Designing a minibinder against dynein axonemal light chain 1

The target is dynein axonemal light chain 1: MALKATTCKEAIARWEKEKGENSADAKIIELQFQWPPIEKMDGALSTLVACEKLSLSSNMIDKIAGIAGMRNLKILSVGRNYIKSLAGVETVAETLEELWISYNPIDKLKGVGSLKNLKVLYMTNNMIKEWVEFNRLQECPNLRDLVFIGNPICDSQPDVETWRNQATSRLPQITKLDGIPIIRD

The starting binder is: DEKAYRFIRRIVKDLLTIDISSTLKNMIKEILKEADKNPKEAIKLFEKFLKELEDDPDREFILKFMKI

Folding the sequences together gives this model.
Amino acid sequence: MALKATTCKEAIARWEKEKGENSADAKIIELQFQWPPIEKMDGALSTLVACEKLSLSSNMIDKIAGIAGMRNLKILSVGRNYIKSLAGVETVAETLEELWISYNPIDKLKGVGSLKNLKVLYMTNNMIKEWVEFNRLQECPNLRDLVFIGNPICDSQPDVETWRNQATSRLPQITKLDGIPIIRD
Amino acid sequence: DEKAYRFIRRIVKDLLTIDISSTLKNMIKEILKEADKNPKEAIKLFEKFLKELEDDPDREFILKFMKI
Repeated sequence: MALKATTCKEAIARWEKEKGENSADAKIIELQFQWPPIEKMDGALSTLVACEKLSLSSNMIDKIAGIAGMRNLKILSVGRNYIKSLAGVETVAETLEELWISYNPIDKLKGVGSLKNLKVLYMTNNMIKEWVEFNRLQECPNLRDLVFIGNPICDSQPDVETWRNQATSRLPQITKLDGIPIIRD
Repeated sequence: DEKAYRFIRRIVKDLLTIDISSTLKNMIKEILKEADKNPKEAIKLFEKFLKELEDDPDREFILKFMKI
């Protein structure tokens, strides 16, 4: 018999049974690593009205969607999925402070500038290969903590020091890069 | 089945990069041997791994790793 993807509603119901808690009142909801994996984010997620941290990492999601009703969302973890672009993340731009989106096939940062409150971006092992895309992070004035190692733009540099010098000169607002504090004189 | 097998292959390769019990590592290696050749067997082995994980002391460490 063919495996059917776990729906967001089913994942939430499993979470409620496991935790003994009402999901609408919870500040932290962890739906990572479902079996069968989740394939679609949908409007069931918008019932999580109190949620400040949502994890959907380690699934098979290919698009950010269904989260517009999450009016308190501060941290979105969607690492290890198949997300191709940031489309959909703007629906929570007013509250979002951290985006954990490592190990996705994102090759462009169109729309990242909508995230005016973004402080932390974990974006290891995506597909950003050009400085023109990297420079879009200048549009995030509150960005402080960036992890970007494993992108082609980083791997194409002659060495780690060159990568760090280039990245830190382009983003004067960040204070940490790839887990290492930035010292600016 | 092809989607499930693709998911399994990614997950088990990532789990080989962290410090987990030899029991779990051996199960992961068996899954990888079957991953490209026999998807249905790889799924069976992965479900057996998930059952073993339920009682393994590394369960919480693995779930935390998968959240990142």

All structures and binding effects described here come from computed models of the complex, and none has been measured.

Mutant 1, K3Y/F7R, is predicted to be very harmful relative to the starting design, our first reference. Both positions lie in the binder's first helix. In the reference, Lys3 forms a salt bridge with target Glu39 and rests on Met60, while Phe7 sits among the target's Phe33, Trp35, Pro37, Ser58, Asn59 and Met60. The mutant yields no reliable bound model. A charged arginine seems ill suited to that largely nonpolar site, but the lost lysine could also matter.

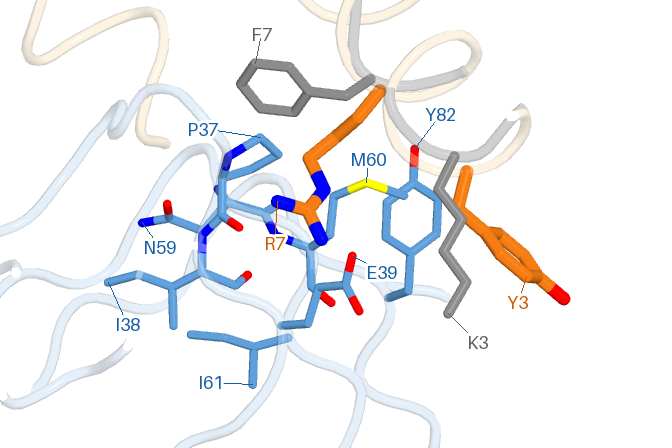
K3Y/F7R laid onto the reference pose near target Pro37, Glu39, Met60 and Tyr82, with old side chains gray, new ones orange and target residues blue. These views use one predicted model apiece and draw its polar contacts as dashes; the text counts only contacts that most of the models share.

Mutant 2, F7L, brings a large predicted loss, and again the binder cannot be placed with confidence. Leucine is hydrophobic but smaller than phenylalanine and lacks its flat face. We can infer that the site between target Trp35 and Met60 needs more than a merely nonpolar side chain. Phe7 stays.

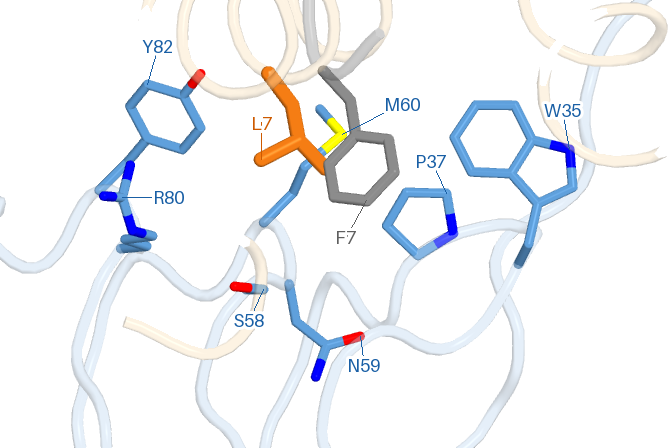
F7L with target Trp35, Pro37, Ser58, Asn59 and Met60.

Mutant 3, F46L/I68L, is predicted to be strongly harmful. Phe46, in the binder's third helix, contacts target Phe33 and Trp35, whereas leucine reaches only Trp35. At the binder's C-terminus, Ile68 grazes target Ser57, Gly79 and Arg80, and Leu68 leans on Trp100 instead. Binder Lys3 and Ile11 pick up some packing, but Ile8 leaves target Trp35, and binder Phe65 and Met66 lose backbone hydrogen bonds to target Arg80 and Ser57. Either mutation could cause this loosening, and neither is kept.

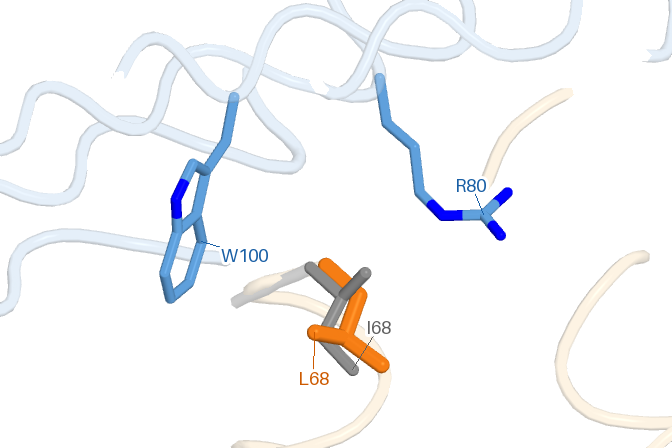
I68L with target Arg80 and Trp100.

With mutant 4, A4R/F46L, the predicted loss is again large. Ala4, in the first helix, only brushes target Leu3 and Trp35, and the mutant gives no dependable complex to inspect. Arginine brings a long, charged side chain to a nonpolar patch, while Leu46 removes a ring from beside target Phe33 and Trp35. F46L has now appeared in two losses, which makes it suspect, though it has not been tested alone.

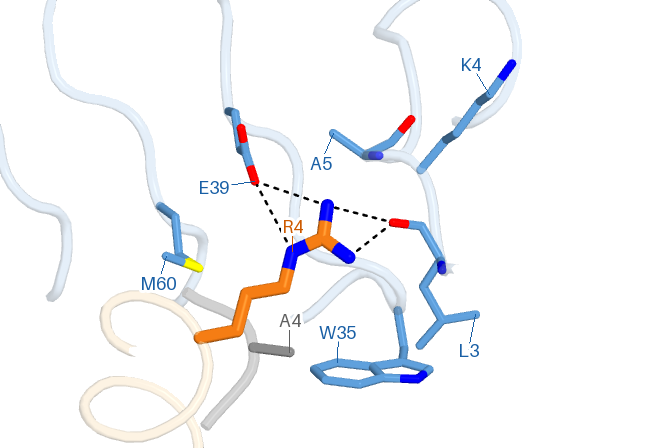
A4R with target Leu3, Trp35, Glu39 and Met60.

Mutant 5, R6F, is predicted to be harmless, but no better. Arg6, in the first helix, lies against target Tyr82, and phenylalanine hardly reaches that ring. The contact apparently contributes little, and the reference stands.

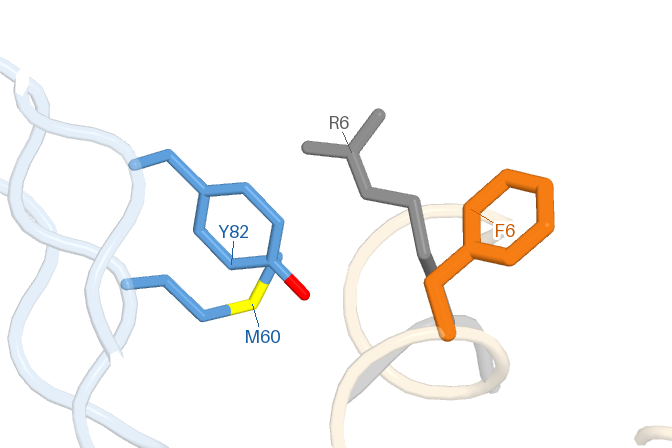
R6F with target Met60 and Tyr82.

Mutant 6, F65Y, makes essentially no predicted difference. In the binder's fourth helix, either ring rests against target Arg80, and the backbone hydrogen bond to that residue persists. The added hydroxyl finds no new partner on the target, so it is understandable that little changes. Phe65 is retained.

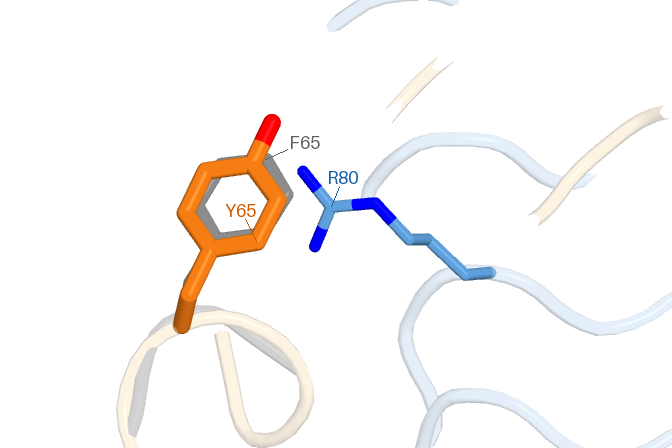
F65Y with target Arg80.

Mutant 7, F7W, is predicted to be helpful. Tryptophan keeps all of phenylalanine's target partners, extends to Tyr82 and forms a hydrogen bond to the backbone of Asn59. Binder Ile11 now also meets target Ser58, and binder Ile43 meets target Trp35, although the salt bridge from binder Lys3 to target Glu39 disappears. The larger indole probably fills the site more completely while its NH satisfies a backbone carbonyl. This becomes the reference.

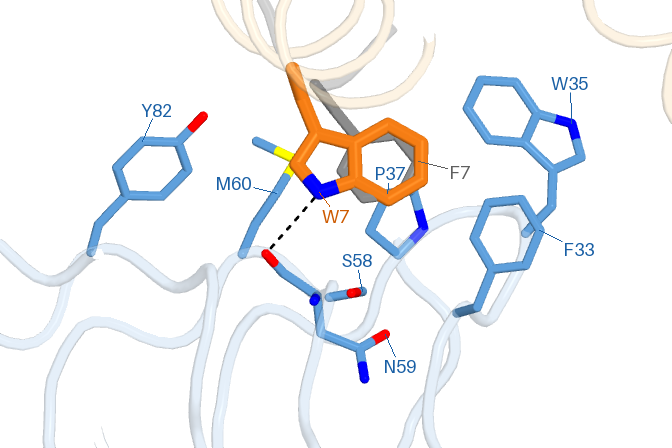
F7W with target Phe33, Trp35, Pro37, Asn59, Met60 and Tyr82.

Mutant 8, I8Q/E47D, suffers a heavy predicted loss. In the reference, Ile8 of the first helix and Glu47 of the third both lie against target Trp35, and Glu47 also hydrogen bonds to it. No trustworthy pose emerges for the mutant. Glutamine makes a nonpolar contact polar, and aspartate may be too short to keep the hydrogen bond, but their effects cannot be separated. Both are dropped.

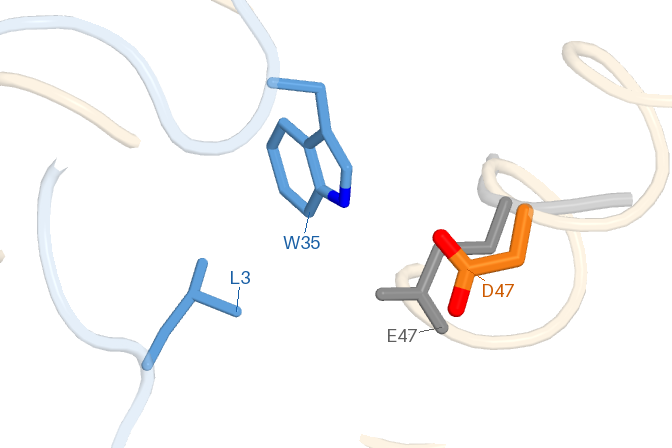
E47D laid onto the reference pose, with target Leu3 and Trp35.

Mutant 9, W7V/F46M, is predicted to be severely harmful, and its placement on the target is uncertain. It removes both binder rings that contact target Phe33 and Trp35. Valine is likely too small for the space Trp7 occupies, and flexible methionine may be a poor substitute for Phe46. The reference is unchanged.

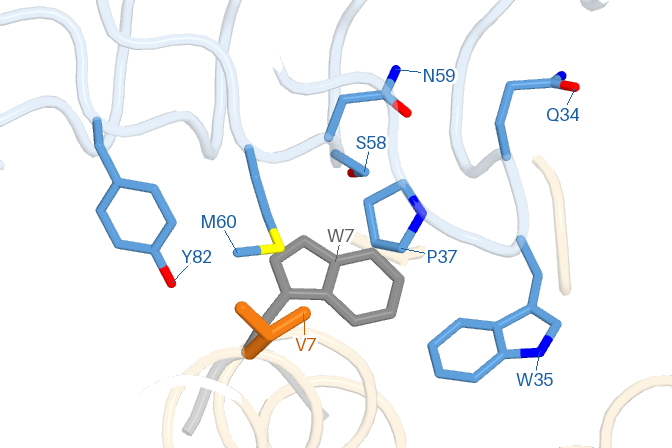
W7V laid onto the reference pose, with target Trp35, Pro37, Asn59, Met60 and Tyr82.

Mutant 10, W7Y, gives a predicted loss. Tyrosine still occupies the site, but it loses target Phe33 and Tyr82, and its hydrogen bond goes to the backbone of Ser58 instead of Asn59. Binder Ile11 and Ile43 also give up the contacts they gained with F7W. A single ring seems able to hold the pose without covering as much of the site as the indole, so Trp7 remains.

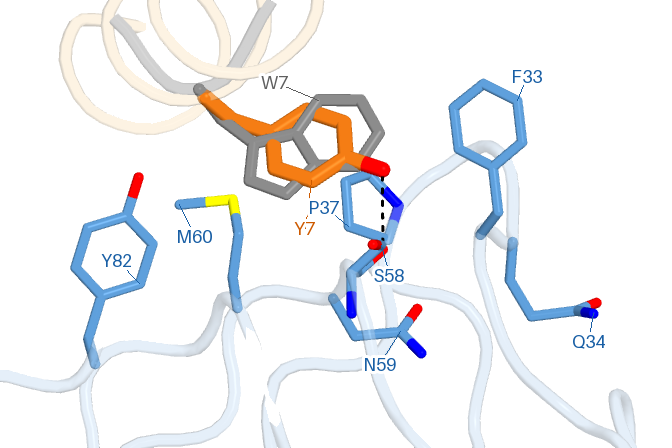
W7Y with target Phe33, Pro37, Ser58, Asn59 and Tyr82.

Mutant 11, M66L, delivers a predicted gain. In the fourth helix, both side chains lie against target Phe33 and Ser58, with the same backbone hydrogen bonds to Ser57 and Ser58. The contacts therefore do not explain the gain, though the less flexible, branched leucine may fit more snugly. The mutant is our new reference, carrying F7W/M66L.

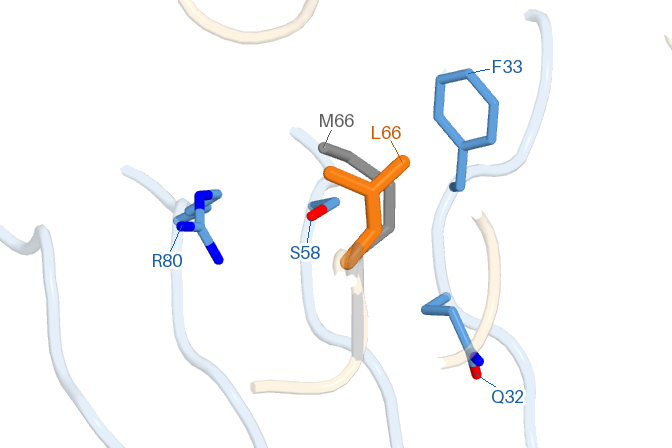
M66L with target Gln32, Phe33, Ser58 and Arg80.

Mutant 12, W7S/F46V, is predicted to be highly harmful, with no convincing bound arrangement. Small, polar serine and short valine replace two large rings, presumably leaving target Phe33 and Trp35 poorly covered. As with mutant 9, we cannot divide the blame between the positions, and neither mutation is kept.

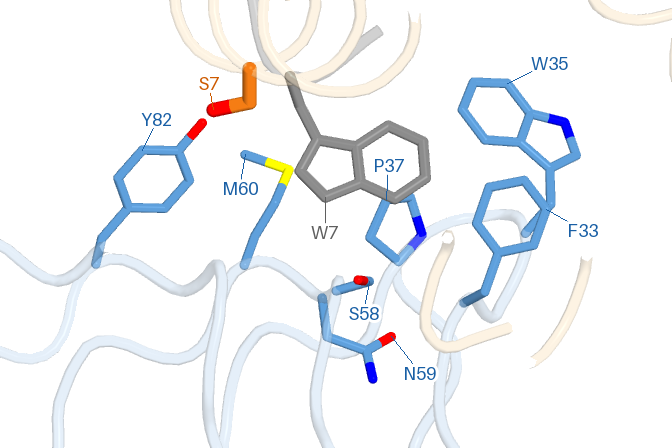
W7S laid onto the reference pose, with target Phe33, Trp35, Pro37, Met60 and Tyr82.

For mutant 13, R6L, the predicted effect is neutral. By now binder Arg6 only skims target Tyr82, and leucine makes no consistent contact at all. Together with R6F, this suggests that position 6 is peripheral to the interface. Arg6 stays.

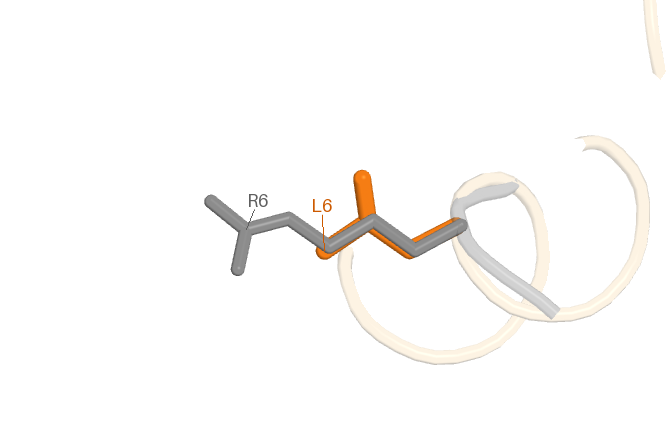
R6L, with no target residue near enough to be drawn.

Mutant 14 repeats W7Y, now alongside Leu66, and is predicted to be harmful. Tyrosine once more misses target Phe33 and Tyr82 and hydrogen bonds to the backbone of Ser58 rather than Asn59, while binder Ile43 loses target Trp35. The preference for tryptophan holds in both backgrounds, and the reference keeps it.

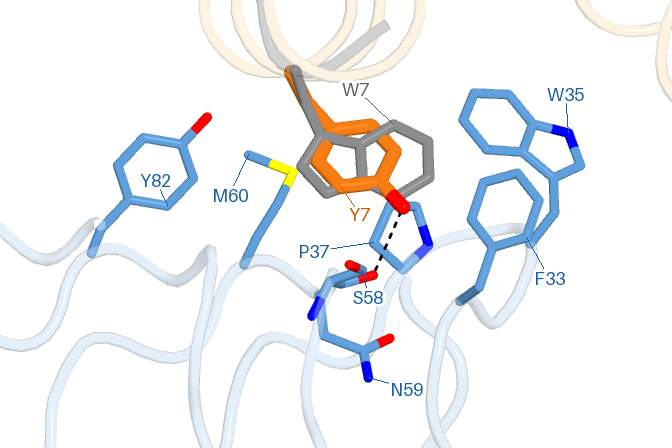
W7Y with target Phe33, Trp35, Ser58, Asn59 and Tyr82.

Mutant 15, A4I/K67A, is a predicted gain. Where binder Ala4 only grazes target Leu3, isoleucine nestles against Leu3, Trp35, Pro37 and Met60. In the fourth helix, Ala67 gives up lysine's salt bridge to target Glu30 and its contact with Ser55, but also removes a positive charge from near target Lys53. It keeps the contact with Gln32 and the backbone hydrogen bonds to Ser57 and Ser77. Added nonpolar packing and relief of repulsion are both plausible causes, and neither mutation is tested alone. Both are carried forward.

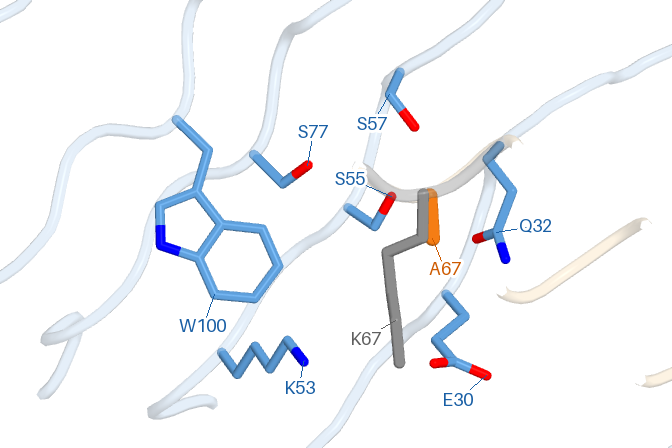
K67A with target Glu30, Gln32, Lys53, Ser55, Ser57 and Ser77.

The best design is thus A4I/F7W/M66L/K67A, a large predicted gain over the start, with a confidently modelled interface: DEKIYRWIRRIVKDLLTIDISSTLKNMIKEILKEADKNPKEAIKLFEKFLKELEDDPDREFILKFLAI

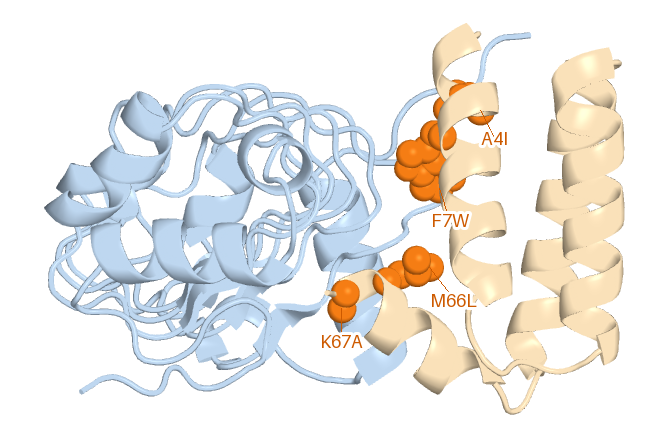
The whole final complex, with the target pale blue, the binder pale orange and side chains that differ from the start shown as orange spheres.

The predictions favor a binder that covers the target's nonpolar loop residues Phe33, Trp35, Pro37 and Met60. Binder position 7 is central and does best with tryptophan, which supplies both a broad aromatic surface and a hydrogen bond to the target backbone. Around it, the best design has hydrophobic Ile4, Ile8, Ile11, Ile43, Phe46 and Leu50, with Glu47 hydrogen bonding to target Trp35. In the fourth helix, leucine is preferred to methionine at 66, and the backbone at 66 and 67 bonds to target Ser57, Ser58 and Ser77, with no need for lysine at 67.

Polar contacts complete the modelled interface, although no mutant tests them: binder Arg10 bonds to the backbone of target Arg80, Asn81 and Tyr103, and binder Asp14 and Arg59 form salt bridges with target Arg80 and Glu18, respectively. Position 6 tolerates phenylalanine or leucine, and position 65 tolerates tyrosine, without predicted benefit. The models argue most clearly against a smaller or nonaromatic residue at 7. On the weaker evidence of paired mutations, they also discourage replacing Phe46, putting arginine at 4 or glutamine at 8, and shortening Glu47.